An antibody Fv modelled against a ThiS family protein from Ferrimicrobium

The target, a ThiS family protein from Ferrimicrobium or possibly one domain of it, has the sequence: MLVRFFGTAKALAGADSIELAVEGGTLAQLIERLGEQCGPEMKALLPFCRFANGSEVLDLSSAVPRAGELVVLPPVSGG

The starting antibody Fv has the sequence: VH: QVQLQQPGAELVQPGTSVRLSCKASGYTFDDSEVHWVKQRPGQGLEWIGEIVTELGLTNYNEKFKTKATLTVDKSSSTAYMQLSSLTSEDSAVYYCTRDDLGEPGRDYWGQGTLVTVSA VL: DIQMTQSPASLSASVGETVTITCRASGNEEAEFAWYQQKQGKSPQLLVYNTNKLADGVPSRFSGSESGTQYSLKINSLQPEDFGSYYCQHLNQIKITFGSGTKLELK

Folding the sequences together gives this model.
């Protein structure tokens, strides 16, 4: 699975995207693995990030997208 | 200088639709999110939804999912919100506001559009 | 459904006083808090993001904090320009919710 990063999440990942092995399960489980792969600063940021499948922002209880990519959007300050 | 330009007022009839514009200048439109906020006279702030400008990804407050439709035109650096099936409860000031995905300590707000729904 | 309990609804204070405004979110998700100022007839402006970080250009007399489920905005040594309305904002991964507001008036 391809994971794309934006904003401050991109800076912490050190790349625009990474490949992450998908073992099934929920988006929440995938996010935990993403934090383990990207290090402690990313792990601390991820609970506040939003996640999208290229068209919609996803709920953490959603199934992992089977095709395409996961988009990581850093937390916003308002709106 | 960062600016979000909104028309000052819209007078509309019940049952019609209106499209509100939010024209951005002075920054890279694609690296941001635009949020829309409602404020009825003498009332607090109510979040309507957001759009990620580069991707066109939208996220709505459930209360507004059938009322509001958010779009962007990247070529003109303009965000739009369409309000449908207008009633007097839609009479309010509508703000657009921007968050920078790379620099979260900054926001910029339009001056708001006063929508008045009257017969 | 997240509810924000912001208090007090209004507050009278004198220049030079220190005031605190509070918000509590009903909910069991991790979230960030922000604080906004809105002066009469103006658009809102961000004061605090990520619970305790000052937005660009905000004076250091403003500070945000949290204790348990309660979030606070503190204004040390009020200045004339600080009077107006204040809103907390709860941000989780899905939804943004504003508090009901606090009107800060000159005593």
């Amino acid at each position: 699975m391809l994971v794309r990063f934006f904003g401050t999440a991109k800076a912490l990942a050190g790349a625009d995207s990474i490949e992450l092995a998908v073992e099934g399960g929920t988006l929440a489980q995938l996010i935990e693995r993403l934090g383990e792969q990207c290090g402690p600063e990313m792990k601390a940021l991820l609970p506040f990030c939003r996640f999208a499948n290229g068209s919609e922002v996803l709920d953490l209880s959603s199934a992992v997208p089977r095709a395409g990519e996961l988009v990581v959007l850093p937390p916003v300050s308002g709106g | 200088q960062v600016q979000l330009q909104q028309p000052g007022a819209e007078l509309v009839q019940p049952g019609t639709s209106v499209r509100l514009s939010c024209k951005a200048s002075g920054y890279t439109f694609d690296d941001s999110e635009v949020h829309w906020v409602k404020q009825r006279p003498g009332q607090g702030l109510e979040w309507i939804g957001e759009i990620v400008t580069e991707l066109g990804l939208t996220n709505y407050n459930e209360k507004f999912k059938t009322k509001a439709t958010l779009t962007v035109d990247k070529s003109s650096s303009t965000a739009y919100m369409q309000l449908s099936s207008l009633t007097s409860e839609d009479s309010a000031v509508y703000y657009c506001t921007r968050d920078d995905l790379g620099e979260p300590g900054r926001d910029y707000w339009g001056q708001g559009t006063l929508v008045t729904v009257s017969a | 459904d997240i509810q924000m309990t912001q208090s007090p609804a209004s507050l009278s204070a004198s220049v030079g006083e220190t005031v605190t405004i509070t918000c509590r979110a009903s909910g069991n998700e991790e979230a960030e808090f922000a604080w906004y100022q809105q002066k009469q007839g103006k658009s809102p402006q961000l004061l605090v993001y990520n619970t305790n970080k000052l937005a660009d250009g905000v004076p250091s007399r403003f500070s945000g904090s949290e204790s348990g489920t309660q979030y606070s905005l503190k204004i040390n040594s009020l200045q004339p320009e600080d009077f107006g309305s204040y809103y907390c904002q709860h941000l989780n991964q899905i939804k943004i919710t504003f508090g009901s507001g606090t009107k800060l008036e000159l005593k």

The site spans a sheet face bearing Arg4, Phe6, Arg50, Val71 and Leu73, a helical turn at Pro47 and Phe48, the loop from Ser55 to Leu60, and the C-terminal tail from Pro74 to Gly79. Binder residues are marked VH or VL, and unmarked residues belong to the target. Numbering is sequential along each chain. All structures and changes in binding are computational predictions, and none has been checked by experiment. Each candidate is made from the running best, initially the starting Fv, and compared with it.

The first candidate carries VL Ile94Leu in CDR-L3, and predicted affinity is essentially unchanged. The isoleucine rests against Asp59, whereas the leucine only grazes Val57. These similar hydrophobic side chains appear interchangeable beside this loop, and the starting Fv remains the running best.

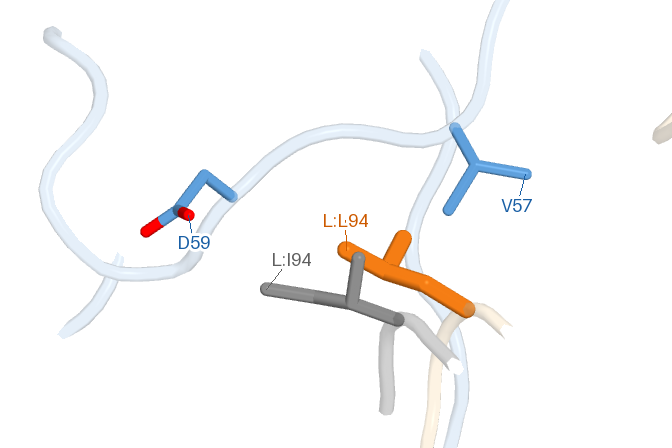
VL Ile94Leu is shown with Val57 and Asp59, with the old side chain in gray, the new one in orange and target residues in blue. The close-ups each come from a single predicted structure, whose polar contacts are dashed; the text counts only contacts that most of the models share.

Combining VH Leu55Ile in CDR-H2, VH Asp99Ala in CDR-H3 and VL Glu32Leu in CDR-L1 gives a candidate predicted to bind far more tightly. VH Ile55 keeps the contact with Phe6 but loses Val71. VH Ala99 still lies against Val76, giving up the aspartate's hydrogen bonds to Ser77 and the Gly78 backbone. VL Leu32 covers Phe48 and Pro75, as the glutamate did. Elsewhere, VH Asp31 gains a salt bridge to Lys10. Burying a carboxylate costs it its water, so removing two from largely nonpolar surroundings plausibly helps, although the individual effects are not separated. All three edits enter the running best.

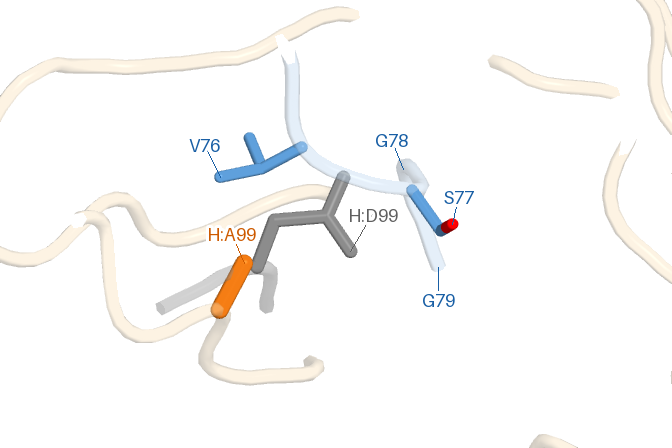
VH Asp99Ala is shown with the tail residues Val76 to Gly79.

With VH Asp31Ser and VH His35Met in CDR-H1, VH Leu101Glu in CDR-H3 and VL Ala34Tyr in CDR-L1, the Fv is predicted to bind more weakly. VH Ser31 loses the links to Lys10 and the Gly7 backbone. VH Leu101 lies against Phe6, Pro74 and Val76 and forms a backbone hydrogen bond with Thr8, whereas the glutamate merely brushes Gly7 and Lys10. VH Met35 and VL Tyr34 add contact with the tail, but apparently too little to offset the losses. The edits are dropped.

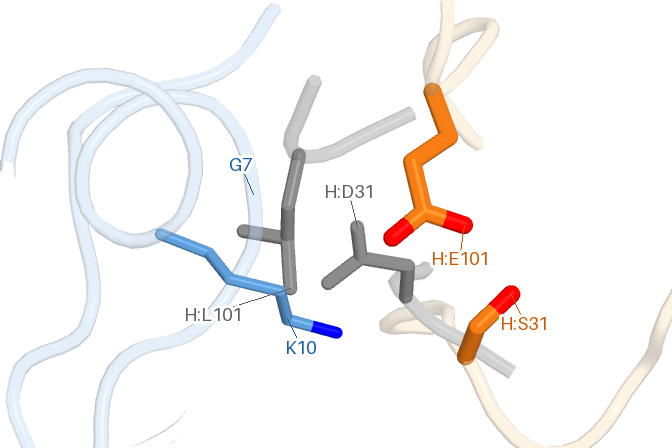
VH Leu101Glu and VH Asp31Ser are shown with Gly7 and Lys10, with the old binder laid onto the new pose.

Predicted affinity decreases sharply with VH Glu33Ala in CDR-H1, VH Glu54Tyr in CDR-H2 and VL Ala31Gly in CDR-L1. VH Ala33 gives up a salt bridge to Arg50. VH Tyr54 stays on Phe6 but trades a salt bridge to Arg4 for hydrogen bonds and packing with Arg4 and Glu69. VL residue 31 hardly reaches Phe48 in either form. VH Leu101 also loses its hold on Phe6 and Thr8, so the cause could be this disturbance, the lost charge pairing, or both. The running best stands.

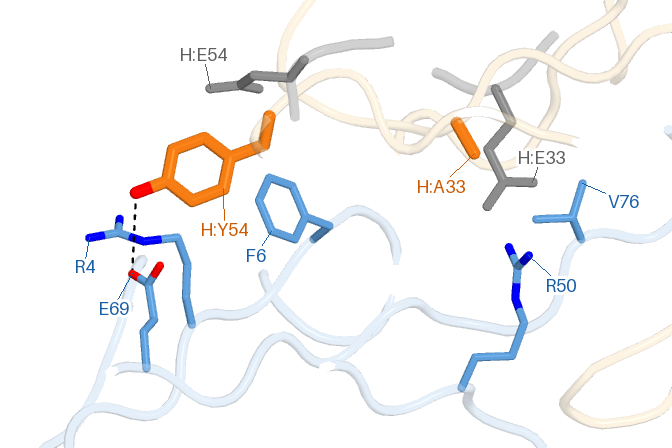
VH Glu54Tyr and VH Glu33Ala are shown with Arg4, Phe6, Arg50, Glu69 and Val76.

The single edit VH Asp107Val in CDR-H3 is predicted to be advantageous. The aspartate has no stable contact with the target, while the valine sits against Gly78. VH Thr97 gains a hydrogen bond to the Gly78 backbone, and VH Ile55 reaches Val71. A small nonpolar side chain probably suits the glycine tail, which offers no positive charge to pair with an aspartate. This candidate becomes the running best.

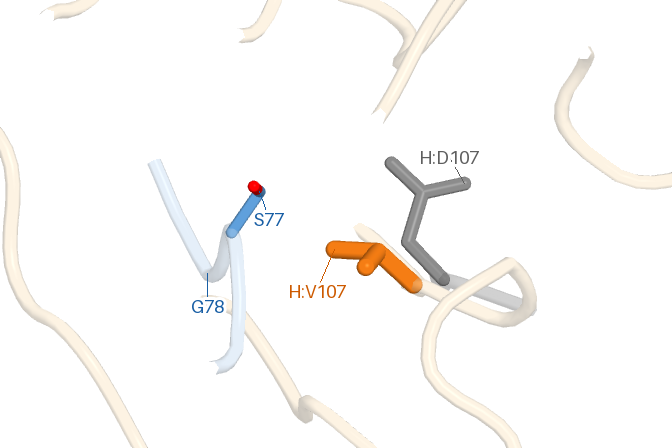
VH Asp107Val is shown with Ser77 and Gly78.

The next candidate joins VH Asp30Thr and VH Glu33Gln in CDR-H1 with VH Val52Thr in CDR-H2 and VL Ile94Leu, and is predicted to bind better. VH residue 30 has no steady contact before or after. VH Gln33 surrenders the Arg50 salt bridge, VH Thr52 loosens the contact with Leu73, and VL Leu94 settles against Asp59. Meanwhile the backbones of VL Asn92 and VL Gln93 gain hydrogen bonds to Arg50, which may compensate. No edit can be credited alone, but the salt bridge from VH Glu33 is evidently dispensable here. All four edits are carried forward.

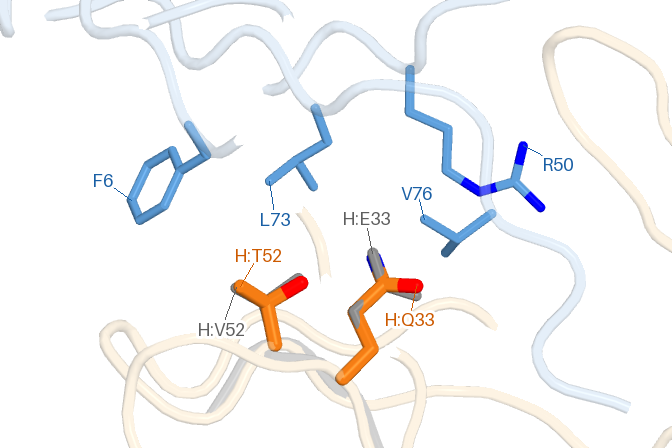
VH Glu33Gln and VH Val52Thr are shown with Phe6, Arg50, Leu73 and Val76.

A candidate with VH His35Gln, VH Glu50Asp in CDR-H2, VH Gly102Phe in CDR-H3 and VL Leu91Arg in CDR-L3 is much less likely to bind, by the model. VH Gln35 adds hydrogen bonds to the tail backbone, VH Asp50 retains the salt bridge to Arg50, and VH Phe102 leans on Gly7. VL Arg91 exchanges the leucine's contact with Ser77 for contacts with Pro75 and Val76, but brings a positive charge close to Arg50. Repulsion is a plausible contributor, and the set is discarded.

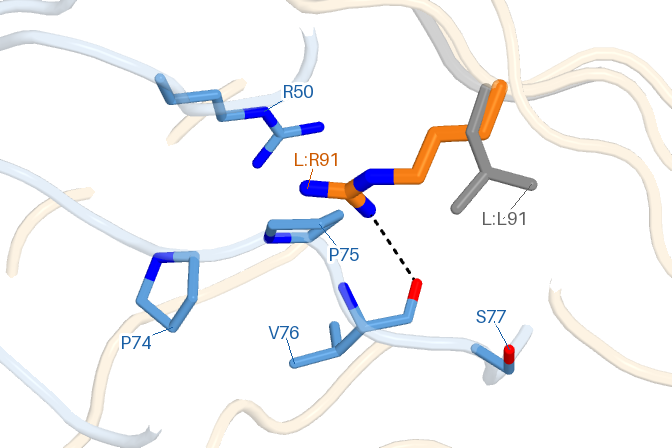
VL Leu91Arg is shown with Arg50 and Pro74 to Ser77.

VL Ala31Asp, together with VL Gln89Gly, VL Gln93His and VL Leu94Ser in CDR-L3, is predicted to be severely damaging. VL residue 31 remains marginal to Phe48, and VL Gly89 loses a light contact with the tail. VL His93 lies on Phe48 and Arg50, abandoning the glutamine's hydrogen bonds to Arg50 and the Leu58 backbone and its contact with Leu60. VL Ser94 leaves Asp59. CDR-L3 thus appears to lose its grip on the target loop, and none of the edits is kept.

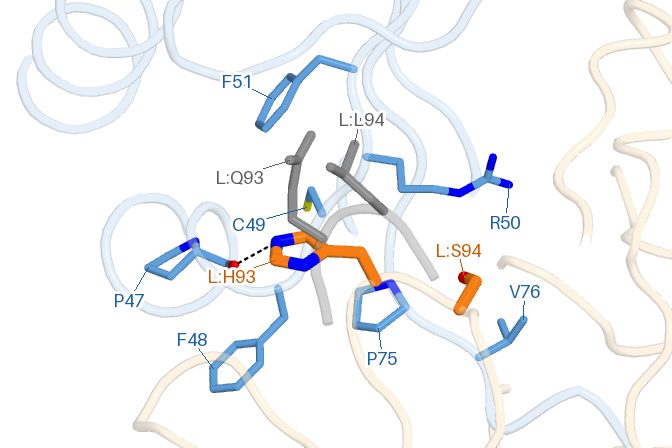
VL Gln93His and VL Leu94Ser are shown with Pro47 to Phe51, Pro75 and Val76.

The Fv is predicted to bind far worse with VH Ile55Phe, VH Asp100Gly in CDR-H3, and VL Leu91Phe and VL Ile96Phe in CDR-L3. VH Phe55 adds Gly54 to its contacts with Phe6 and Val71, while VH residue 100 stays peripheral. VL Phe91 loses Ser77, and VL Phe96 presses on Arg50 and the tail, which the isoleucine only skims. The hydrogen bonds from the CDR-L3 backbone to Arg50 disappear, suggesting that the added rings crowd this region. The running best is retained.

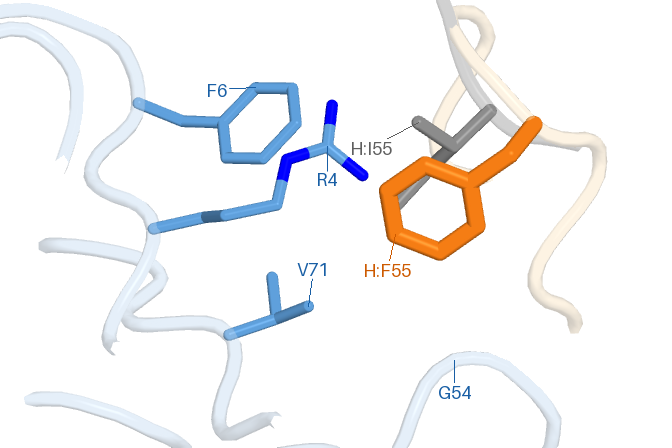
VH Ile55Phe is shown with Arg4, Phe6, Gly54 and Val71.

On its own, VL Glu30Pro in CDR-L1 is predicted to be tolerated, with no clear gain or loss. Both residues rest on Pro47 and Phe48, so this contact seems to depend on nonpolar atoms rather than charge. The edit is not adopted.

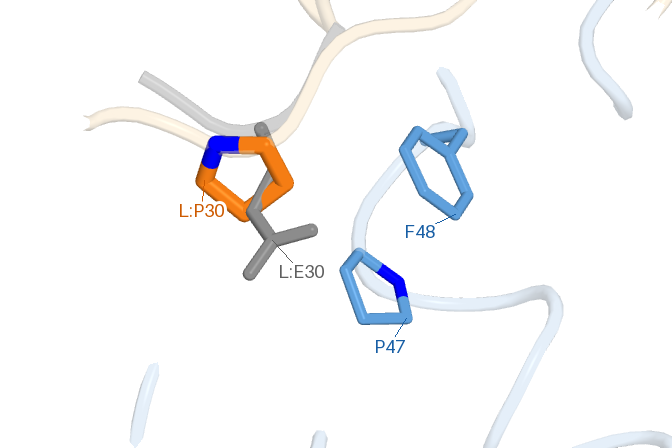
VL Glu30Pro is shown with Pro47 and Phe48.

VH Glu103Asp in CDR-H3 leaves predicted affinity about the same. The glutamate has no lasting contact and the aspartate only grazes Thr8, consistent with a position outside the main interface. The running best does not change.

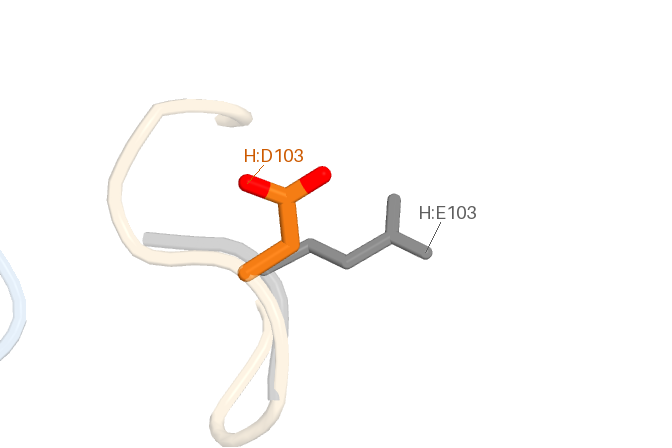
VH Glu103Asp is shown with no target residue close enough to be drawn.

Predicted affinity decreases with VH His35Ser alone. The histidine lies against Gly78, whereas the serine hydrogen-bonds to that residue's backbone and touches Gly79. However, the framework residues VH Trp109 and VL Tyr36 lose their contacts with Gly79. The histidine may position the tail between the two domains in a way that a new hydrogen bond cannot replace, and it stays in the running best.

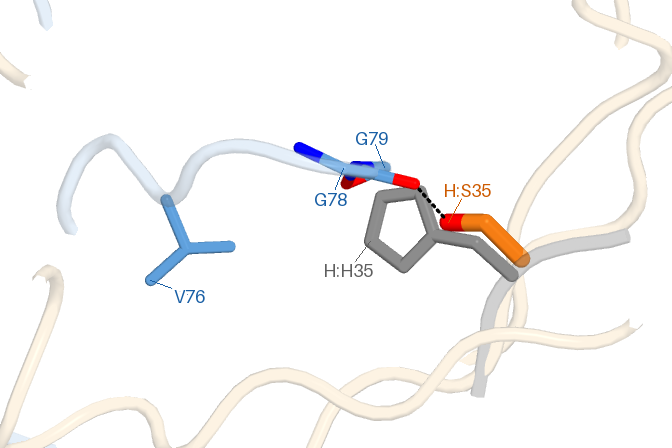
VH His35Ser is shown with Val76, Gly78 and Gly79.

A candidate combining VL Glu30Pro, VL Ala55Val in CDR-L2, and VL Leu91Ser and VL Lys95Thr in CDR-L3 is predicted to bind about equally well. VL Pro30 keeps Pro47 and Phe48, VL residue 55 stays clear of the target, and VL residue 95 remains at the fringe of Arg50. VL Ser91 loses Ser77, but VH Val107 and VL Leu46 take up that contact, which may explain the tolerance. These edits are not carried forward.

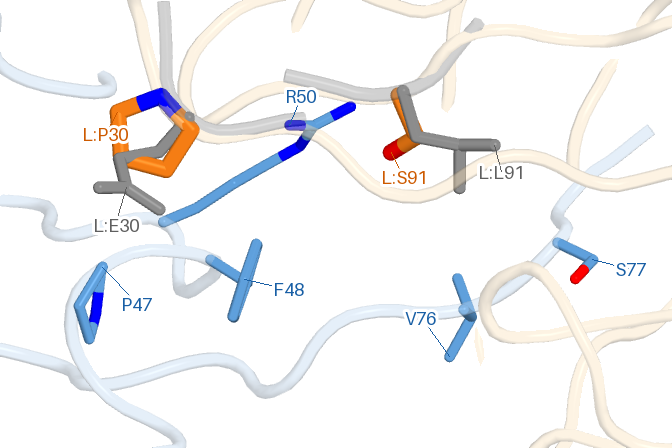
VL Glu30Pro and VL Leu91Ser are shown with Pro47, Phe48, Arg50, Val76 and Ser77.

With VH Ile55Met, VL Ala31Gly, the framework edit VL Tyr49Met and VL Leu94Pro, the Fv is far less likely to bind, by the model. In the running best, VH Ile55 contacts Phe6 and Val71, VL Leu94 contacts Asp59, and the other two residues lie at the margins of Phe48 and Ser77. The candidate cannot be placed reliably on the target, so contacts cannot explain the result. It is set aside.

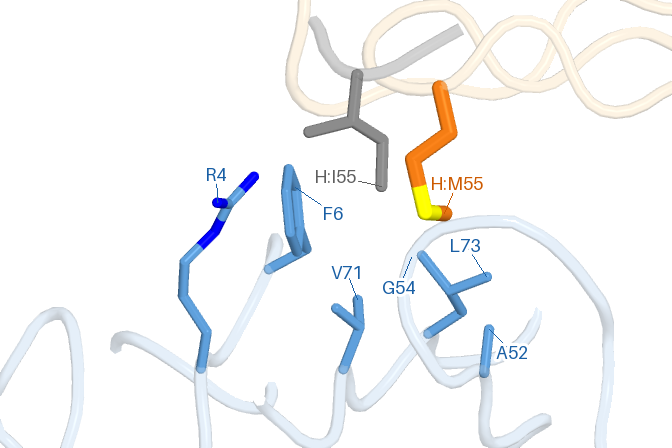
VH Ile55Met is shown with Arg4, Phe6, Ala52, Gly54, Val71 and Leu73.

VH Val34Ile in CDR-H1, with VL Glu30Pro and VL Lys95Thr, produces no appreciable change in predicted affinity. VH residue 34 makes no steady target contact, and the two VL positions keep their previous partners. VL Gln93 moves a hydrogen bond from the backbone of Leu58 to that of Cys49, apparently an even exchange. The running best remains in place.

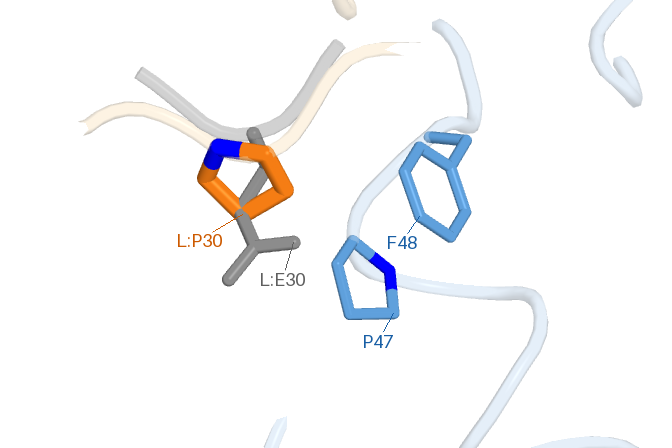
VL Glu30Pro is shown with Pro47 and Phe48.

The combination of VH Leu101Glu, VL Glu30Gln and VL Asn92Asp in CDR-L3 is predicted to bind much more weakly. VH Glu101 again forfeits Phe6, Pro74, Val76 and the hydrogen bond with Thr8. VL Gln30 withdraws from Pro47 and scarcely meets Phe48, and VL Asp92 loses the backbone hydrogen bond to Arg50 without forming a salt bridge. The repeated loss at VH residue 101 suggests that a charge fits this hydrophobic patch poorly, although that edit is never tested alone. The edits are rejected.

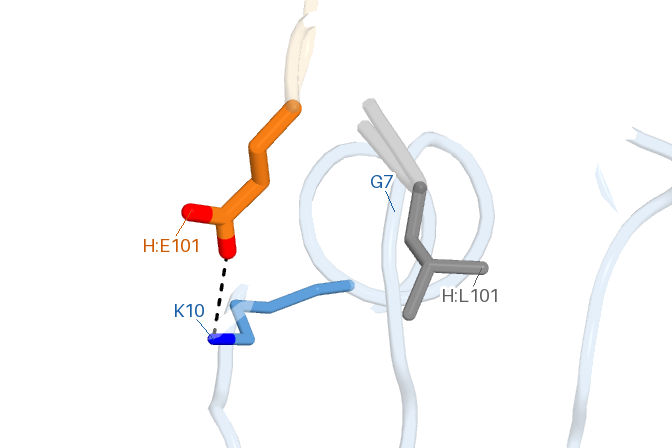
VH Leu101Glu is shown with Gly7 and Lys10, with the old binder laid onto the new pose.

VH His35Asn, with VH Leu57Gly and VH Asn59Pro in CDR-H2, is predicted to be strongly damaging. VH Asn35 and VH Pro59 preserve the contacts with Gly78 and Val57, respectively. VH Gly57, lacking a side chain, loses most of the leucine's contact with Ala52, Ser55 and Glu56, and the tail loses contacts with VH Val37 and VL Tyr36. Lost packing and an altered CDR-H2 backbone could both contribute, and the edits are not retained.

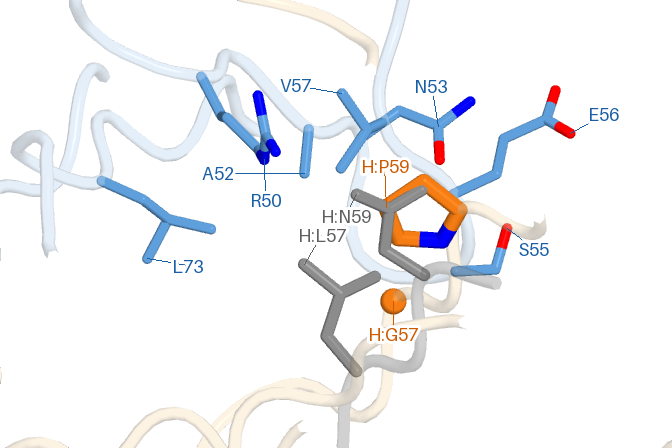
VH Leu57Gly and VH Asn59Pro are shown with Arg50, Ala52, Asn53, Ser55 to Val57 and Leu73.

The overall best is the sixth candidate, which is predicted to bind far more tightly than the starting Fv, with a confidently modelled interface. It carries Asp30Thr, Glu33Gln, Val52Thr, Leu55Ile, Asp99Ala and Asp107Val in VH, and Glu32Leu and Ile94Leu in VL.

Its sequence is: VH: QVQLQQPGAELVQPGTSVRLSCKASGYTFTDSQVHWVKQRPGQGLEWIGEITTEIGLTNYNEKFKTKATLTVDKSSSTAYMQLSSLTSEDSAVYYCTRADLGEPGRVYWGQGTLVTVSA VL: DIQMTQSPASLSASVGETVTITCRASGNEEALFAWYQQKQGKSPQLLVYNTNKLADGVPSRFSGSESGTQYSLKINSLQPEDFGSYYCQHLNQLKITFGSGTKLELK

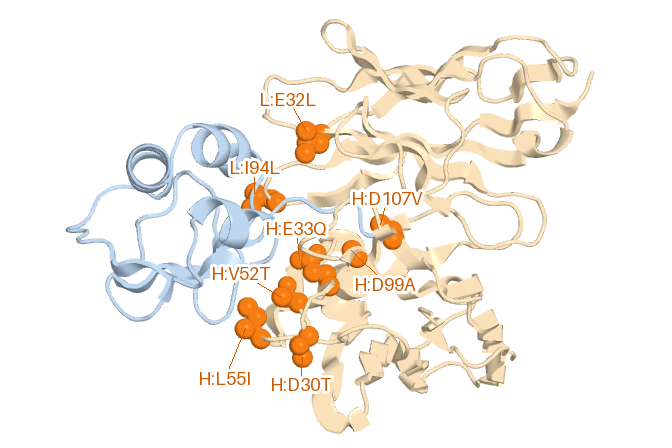
The final complex is shown with the target in pale blue, the binder in pale orange and the side chains that differ from the start as orange spheres.

The predictions favor a binder that holds the target's tail in a largely uncharged pocket between VH and VL, lined by VH His35, VH Ala99, VH Val107 and framework residues including VH Trp109 and VL Tyr36. Single edits support valine over aspartate at VH residue 107 and histidine over serine at VH residue 35. Grouped edits suggest aliphatic side chains on the nonpolar patches, with VH Ile55 and VH Leu101 at Phe6, VH Leu57 at Ala52, and VL Leu32 at Phe48 and Pro75. The best model places acidic residues opposite arginines, pairing VH Glu50 with Arg50 and VH Glu54 with Arg4, while the backbones of VL Asn92 and VL Gln93 also engage Arg50.

Some variation is tolerated at VL residues 30 and 95 and VH residues 34 and 103. The predictions disfavor candidates that put a charge at VH residue 101, a positive charge beside Arg50 or aromatic bulk at VL residues 91 and 96, or that strip the side chain from VH residue 57, although each of these comes from grouped edits. Added hydrogen bonds to the tail are not in themselves enough to raise predicted affinity.